Side chain by side chain: a minibinder for phosphoglycerate kinase

The target is phosphoglycerate kinase from Phyllobacteriaceae.

Target sequence: MNVSGTLDGKTVIVRADLVGGLTPEFGRYLAGLATSGARVAVLAGYGSPQGDFNAALSLRRFVKPLKEASGVPVRFVAECVGGGAEAGLADTPFGTIALLENVRFHPDERRLSRAFAIRLSALGDYFSAPGELPEPAAAWIGELAAMLPAPETNLTEPA

Starting binder sequence: MRELAERIEREIRRRGRSPEERGRYFDEIALSLVDNPELYELLGILVGAYRRYMKENGRMREFRRFFERMDRALRRAAAR

In silico complex, binder last:
Amino acid sequence: MNVSGTLDGKTVIVRADLVGGLTPEFGRYLAGLATSGARVAVLAGYGSPQGDFNAALSLRRFVKPLKEASGVPVRFVAECVGGGAEAGLADTPFGTIALLENVRFHPDERRLSRAFAIRLSALGDYFSAPGELPEPAAAWIGELAAMLPAPETNLTEPA
Amino acid sequence: MRELAERIEREIRRRGRSPEERGRYFDEIALSLVDNPELYELLGILVGAYRRYMKENGRMREFRRFFERMDRALRRAAAR
């Protein structure tokens, strides 16, 4: 068993579709990152909260399905950017998953997407957005992909 | 922009005479880009390089303080 690997001590940010994209393949991908030594920070948008907090649209409800799909411990981090997100990730053990709060609670997610992506980029070492993106995709996804390298691994990304 | 960011990072590492001077170069260059949205892709890549440099050198508290300053500056620039 190898709990140490090519991503040991690294934070990998992963964009997820938590509604339609929690497939067994996606779960295995996250587990592969975690067993390679990574701390996995999952980012997602959900619903249409229009840039404000809305408890009905919090991603907290996805902790259990994400744990079930991946087989890896998942903790919820109540922010997705800034000092609170940084602190929540610092408290998340390597080899586990942090599910960050709904990016759509921030108006900058749409209005100032490149600045938002810069703020997200400070949370990790690598960024992966596996699978098909919606049409149209939120601009921050492509912008963050331009700012952080893809994780260096032999894992198969879900289609 | 990635190629340009890599060149900038190499120059910082080569010209900086100490880890402290290299950190100041990263800080100054990144902050100089905050008021130029056309260069935000470059800024994001450089911030990532800065973070990796500071992690390698055990200086993440210093990086977080820089990032808080930059984040405030980015939000001020956006408010205009």

All structures and changes in binding described here come from computation, with nothing measured at the bench.

(1) Problem: The starting design is our first template, the best design so far on which each candidate is built. What does the mutation L74F do in its fourth helix? Solution: It is predicted to destabilize the complex severely. L74 rests against the target's I118, whereas the phenylalanine version cannot be placed reliably on the target. Both side chains are hydrophobic, so the trouble may be the size or shape of the ring.

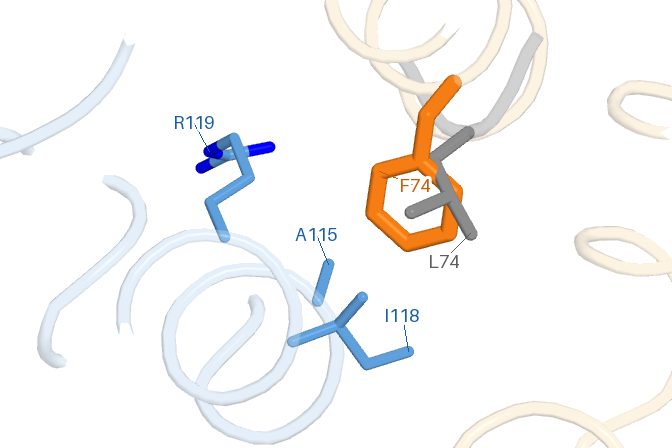
L74F near target A115, I118 and R119, with the old side chain in gray, the new one in orange and target residues in blue. Here and below, any dashes link polar atoms that lie close in one sampled model; some don't hold up in repeat predictions, and the text doesn't count them.

(2) Problem: How does the binder respond to E41I in helix 3? Solution: Predicted affinity decreases. The glutamate lies against the target's A146, and with isoleucine there is no dependable model of the complex. The swap removes a charge and adds a branched hydrocarbon, but the contacts do not explain why that hurts here.

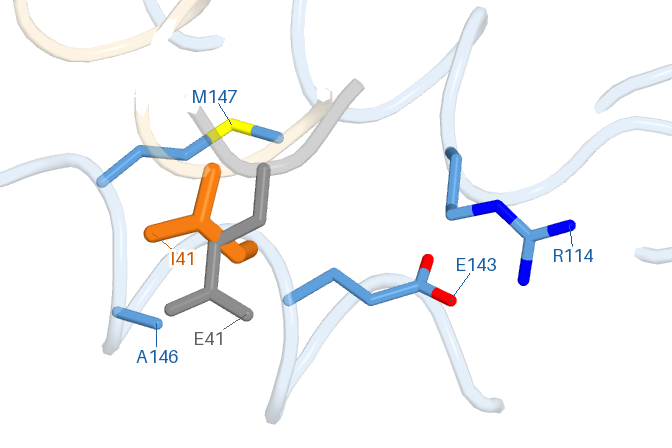
E41I beside target R114, E143, A146 and M147.

(3) Problem: What happens when helix 4 takes R75D and A78L together? Solution: The modelled interface improves. R75 holds a positive charge close to the target's R119, and D75 turns that likely repulsion into a salt bridge. L78 keeps alanine's contact with target L112 while offering more nonpolar surface. Elsewhere, binder F67 gains a contact with target G82, and binder L74 loses its contact with target I118. Either mutation could account for the gain, and both enter the template.

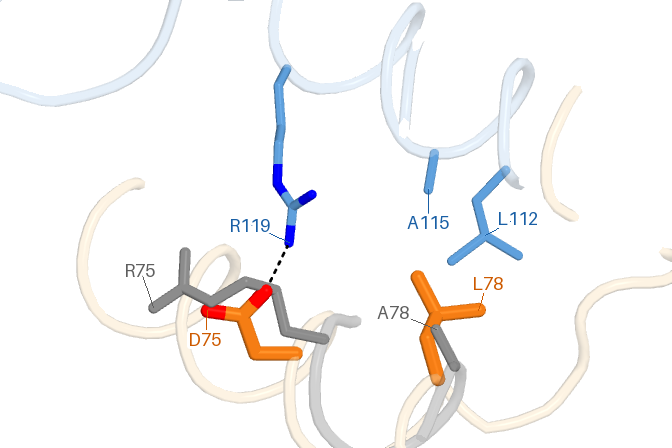
R75D and A78L with target L112, A115 and R119.

(4) Problem: What if R51D in helix 3 is paired with L78A in helix 4? Solution: The candidate is predicted to bind far more weakly. In the template, R51 hydrogen-bonds to the backbone of target A122 and G124 and forms a salt bridge with target D125, while L78 touches target L112. No convincing binding mode survives the pair. Aspartate would plausibly repel D125 and alanine would offer less packing, but this candidate cannot separate the two costs.

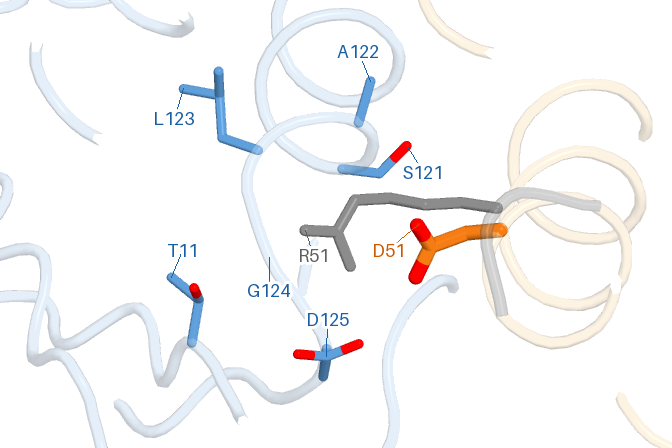
R51D laid onto the template's pose, near target A122, G124 and D125.

(5) Problem: E41D keeps the charge in helix 3 but shortens the side chain by one carbon. Does that matter? Solution: The predicted effect is negative. D41 trades glutamate's contact with target A146 for a salt bridge with target R114, and binder F67 loses touch with target G82. The new charge pair may not repay the lost packing, since salt bridges must compete with water. The template keeps E41.

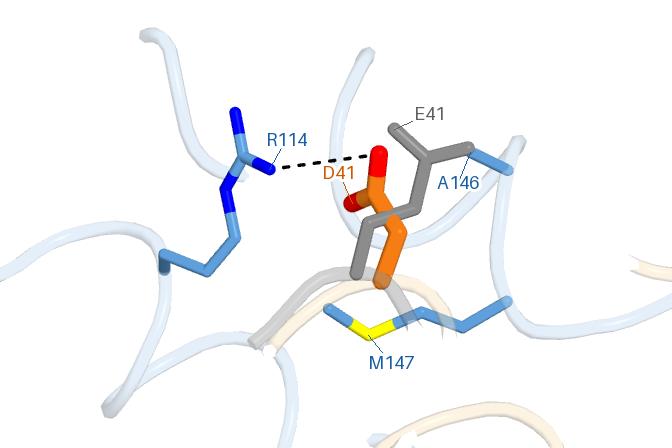
E41D among target R114, A146 and M147.

(6) Problem: What comes of V47N, which puts a polar amide in helix 3? Solution: The modelled interface deteriorates sharply. Valine sits against the target's A122, and the asparagine candidate has no trustworthy placement. The two side chains are similar in size, so polarity is the likelier cause: an amide needs hydrogen-bond partners, which an alanine methyl group cannot supply.

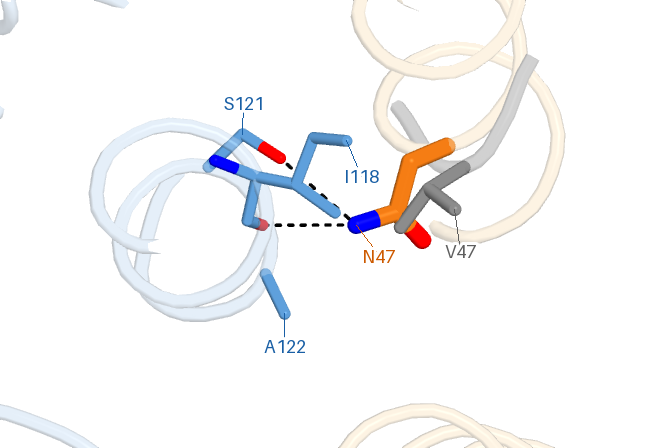
V47N next to target I118, S121 and A122.

(7) Problem: How does G44M, in the middle of helix 3, fare? Solution: Predicted affinity decreases steeply. Glycine only grazes the target's I118, S121 and M147, which can look like a gap waiting to be filled. With methionine, however, the binder's position becomes uncertain. The absence of a side chain probably lets this helix lie close to the target.

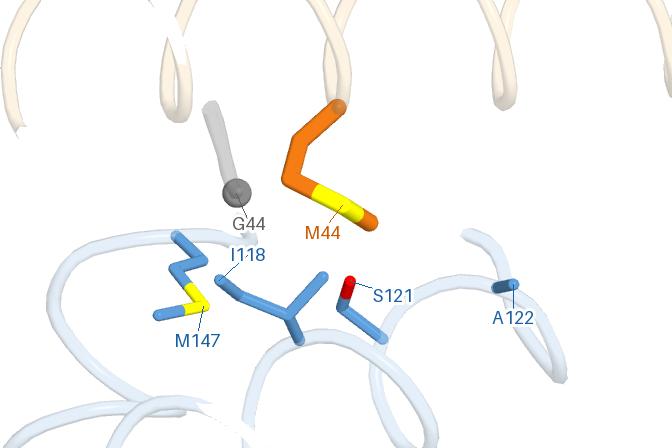
G44M with target I118, S121, A122 and M147.

(8) Problem: What follows from two charge reversals, R51E in helix 3 and R64E in helix 4? Solution: Together they are predicted to destabilize the complex greatly. R51 pairs with the target's D125 and R64 with its E86, and the double mutant yields no credible bound structure. Each mutation would set an acid opposite an acid, so repulsion is a reasonable explanation, though their separate shares are unknown.

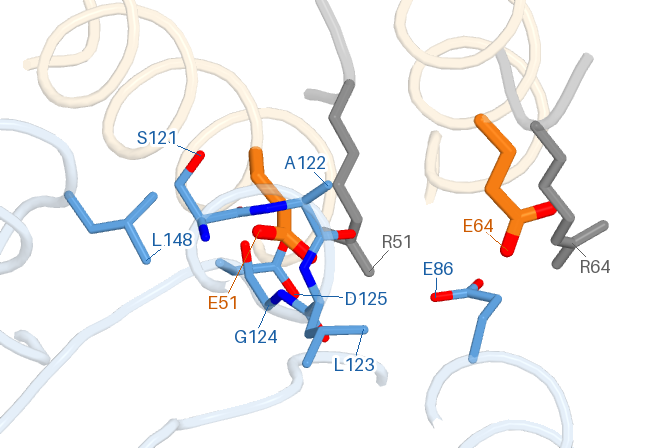
R51E and R64E laid onto the template's pose, near target E86, A122, G124 and D125.

(9) Problem: What does E41I do now that the template carries D75 and L78? Solution: This time the candidate is predicted to bind more tightly. In place of glutamate's contact with target A146, isoleucine nestles against target R114 and E143, probably using the hydrocarbon portions of those charged side chains. Candidate 2 has the same mutation and the opposite outcome, so the helix 4 changes may help seat the binder in a way that suits isoleucine. I41 joins the template.

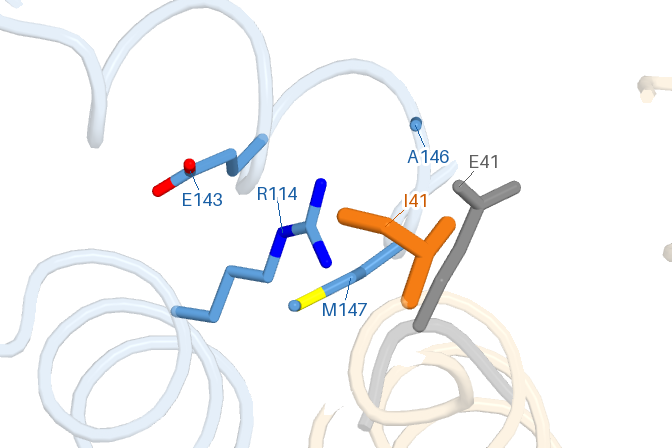
E41I shown with target R114, E143, A146 and M147.

(10) Problem: What is the effect of K55W, toward the end of helix 3? Solution: The predicted effect is strongly negative. Lysine donates a hydrogen bond to the backbone of target G9 and forms a salt bridge with target D125, both in loops. With tryptophan, no reliable complex emerges. Its bulky, neutral ring cannot replace the charge pair and probably fits this polar site poorly.

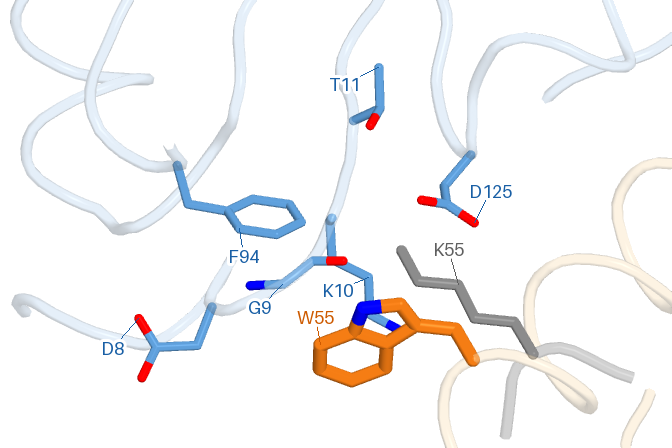
K55W near target G9, K10, T11 and D125.

(11) Problem: F67R exchanges an aromatic ring for a positive charge in helix 4. How does it turn out? Solution: Predicted affinity increases substantially. Phenylalanine leans on target R119 and A122. Arginine keeps the A122 contact, lies along target G82 and E86, and forms a salt bridge with E86. Its long stem appears to supply packing while its tip finds an opposite charge. Binder I45 and V47 also pick up contacts with target M147 and A122, respectively, although binder K55 comes near the like charge of target K10. This candidate becomes the template.

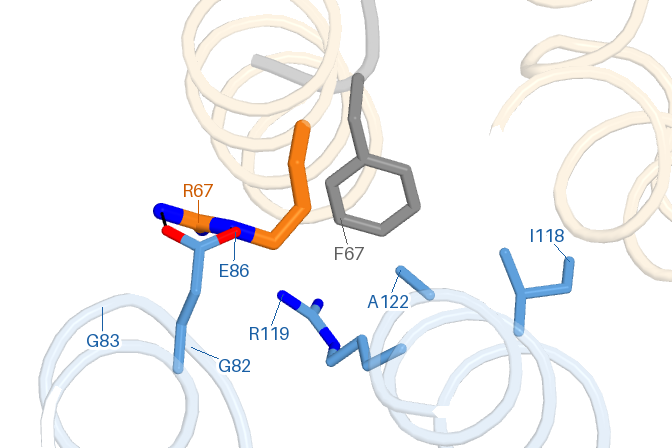
F67R beside target G82, E86, R119 and A122.

(12) Problem: What about K55H in helix 3 combined with D75Q in helix 4? Solution: The modelled interface deteriorates badly. H55 makes no lasting contact, giving up lysine's links to target G9 and D125. Q75 loses the salt bridge with target R119 and merely brushes target L57. The binder also shifts, separating its R51 from target A122 and breaking the backbone hydrogen bond between its P37 and target R114. Losing two charged anchors at once may explain the movement.

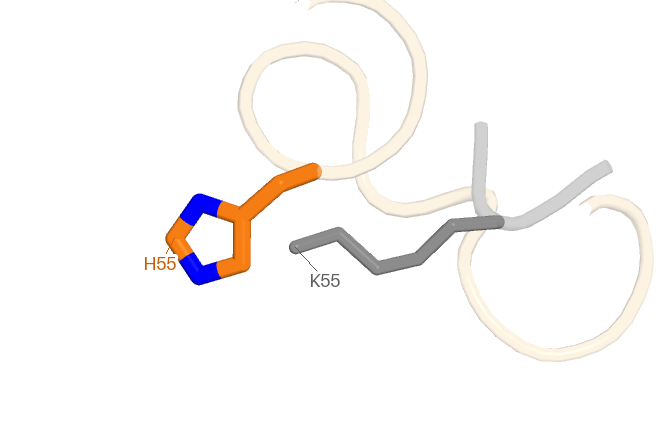
K55H, with the template binder laid onto the candidate's pose.

(13) Problem: How does R51D behave on its own? Solution: The binder is predicted to bind much more weakly. Arginine stretches across target A122, L123 and G124, hydrogen-bonding to the backbone and pairing with target D125. With aspartate, the binder finds no well-defined position. This mutation needs no partner to do harm, presumably because a short acid lacks arginine's reach, hydrogen-bond donors and positive charge.

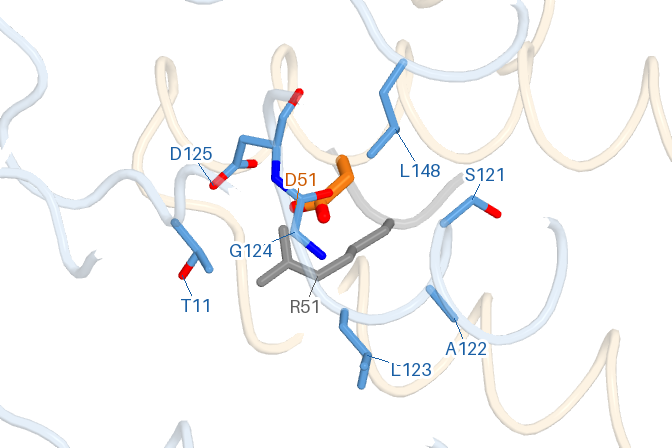
R51D laid onto the template's pose, alongside target A122, L123, G124 and D125.

(14) Problem: What does F63S change in helix 4? Solution: It is predicted to destabilize the complex markedly. The phenylalanine ring covers the target's A122, and the serine candidate cannot be positioned with any certainty. A small polar side chain probably leaves this hydrophobic contact unfilled, and it might also weaken the binder's own packing.

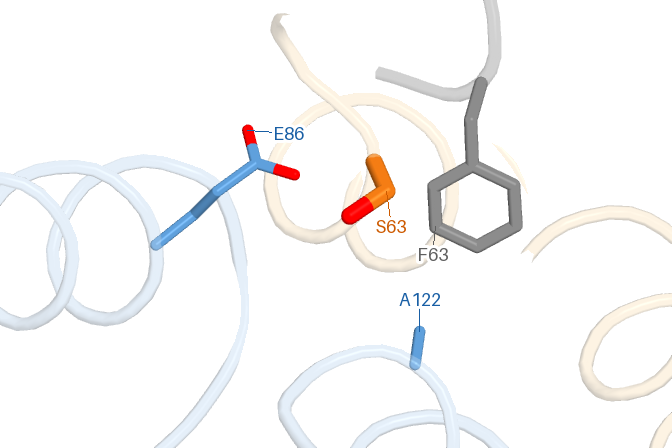
F63S laid onto the template's pose, near target E86 and A122.

(15) Problem: What if those two positions take R51S and F63V instead? Solution: Predicted affinity decreases by a wide margin. S51 only skims target A122, without arginine's hydrogen bonds or salt bridge. V63 gives up the ring's contact with A122 and scarcely reaches target E86. Binder K55 also loses its hold on target G9 and D125, though binder D71 gains packing against target R119. Both replacements look too short, but neither can be blamed alone.

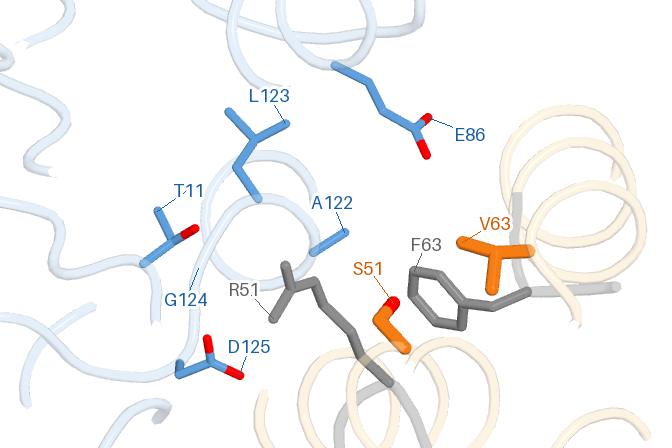
R51S and F63V with target E86, A122, G124 and D125.

(16) Problem: How do two tyrosines in helix 4, R67Y and D75Y, compare with the template? Solution: The predicted effect is large and negative. Y67 contacts target G82, R119 and A122 and hydrogen-bonds to the R119 backbone, but lacks arginine's salt bridge with target E86. Y75 drops aspartate's bridge to R119 and finds no steady partner. Binder R64 now pairs with E86, and binder D71 gains packing against R119 as binder L74 loses it. These rearrangements apparently cannot make up for the two original charge pairs, and the template stands.

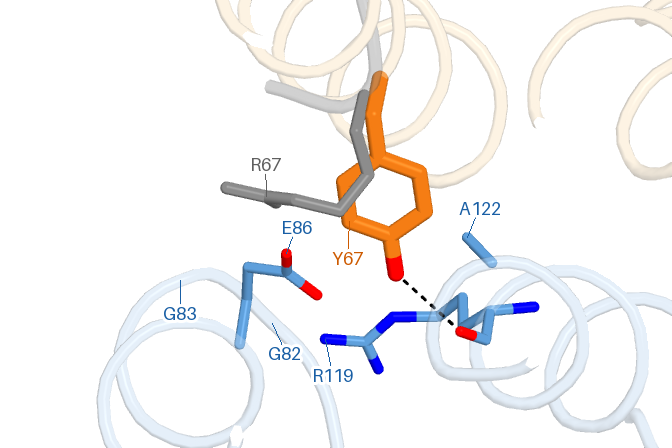
R67Y among target G82, E86, R119 and A122.

The best design overall is candidate 11, which carries E41I, F67R, R75D and A78L. Its interface is modelled with confidence, and it is predicted to bind far more tightly than the starting design.

Final binder sequence: MRELAERIEREIRRRGRSPEERGRYFDEIALSLVDNPELYILLGILVGAYRRYMKENGRMREFRRFRERMDRALDRALAR

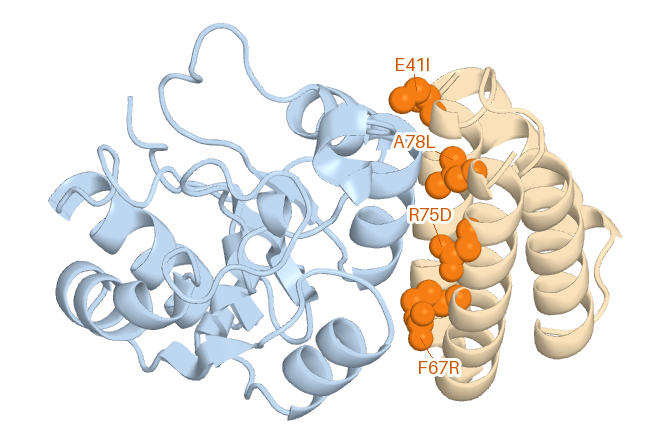
The whole final complex, with the target in pale blue, the binder in pale orange and the side chains that differ from the start as orange spheres.

What does this target want from a binder? The predictions favor charges on helices 3 and 4 that complement their local partners. Binder R51 and K55 reach target D125 and nearby backbone atoms, R67 pairs with target E86, and D71 and D75 meet target R119. Single mutations support the choices at 51, 55 and 67, while the case for D75 rests on paired changes.

They also favor closely fitted hydrophobic contacts. Binder V47 and F63 meet target A122, while Y40, L43 and M70, none of them varied here, gather around target I118. Leucine is preferred to phenylalanine at binder position 74, and L78 contacts target L112, though its contribution is never isolated. Isoleucine at binder position 41 is favored only in the background that has D75 and L78.

The changes to avoid, by these predictions, are an acid at binder position 51, polar replacements such as V47N and F63S, bulk in place of G44, and swaps that trade the binder's paired charges for neutral side chains.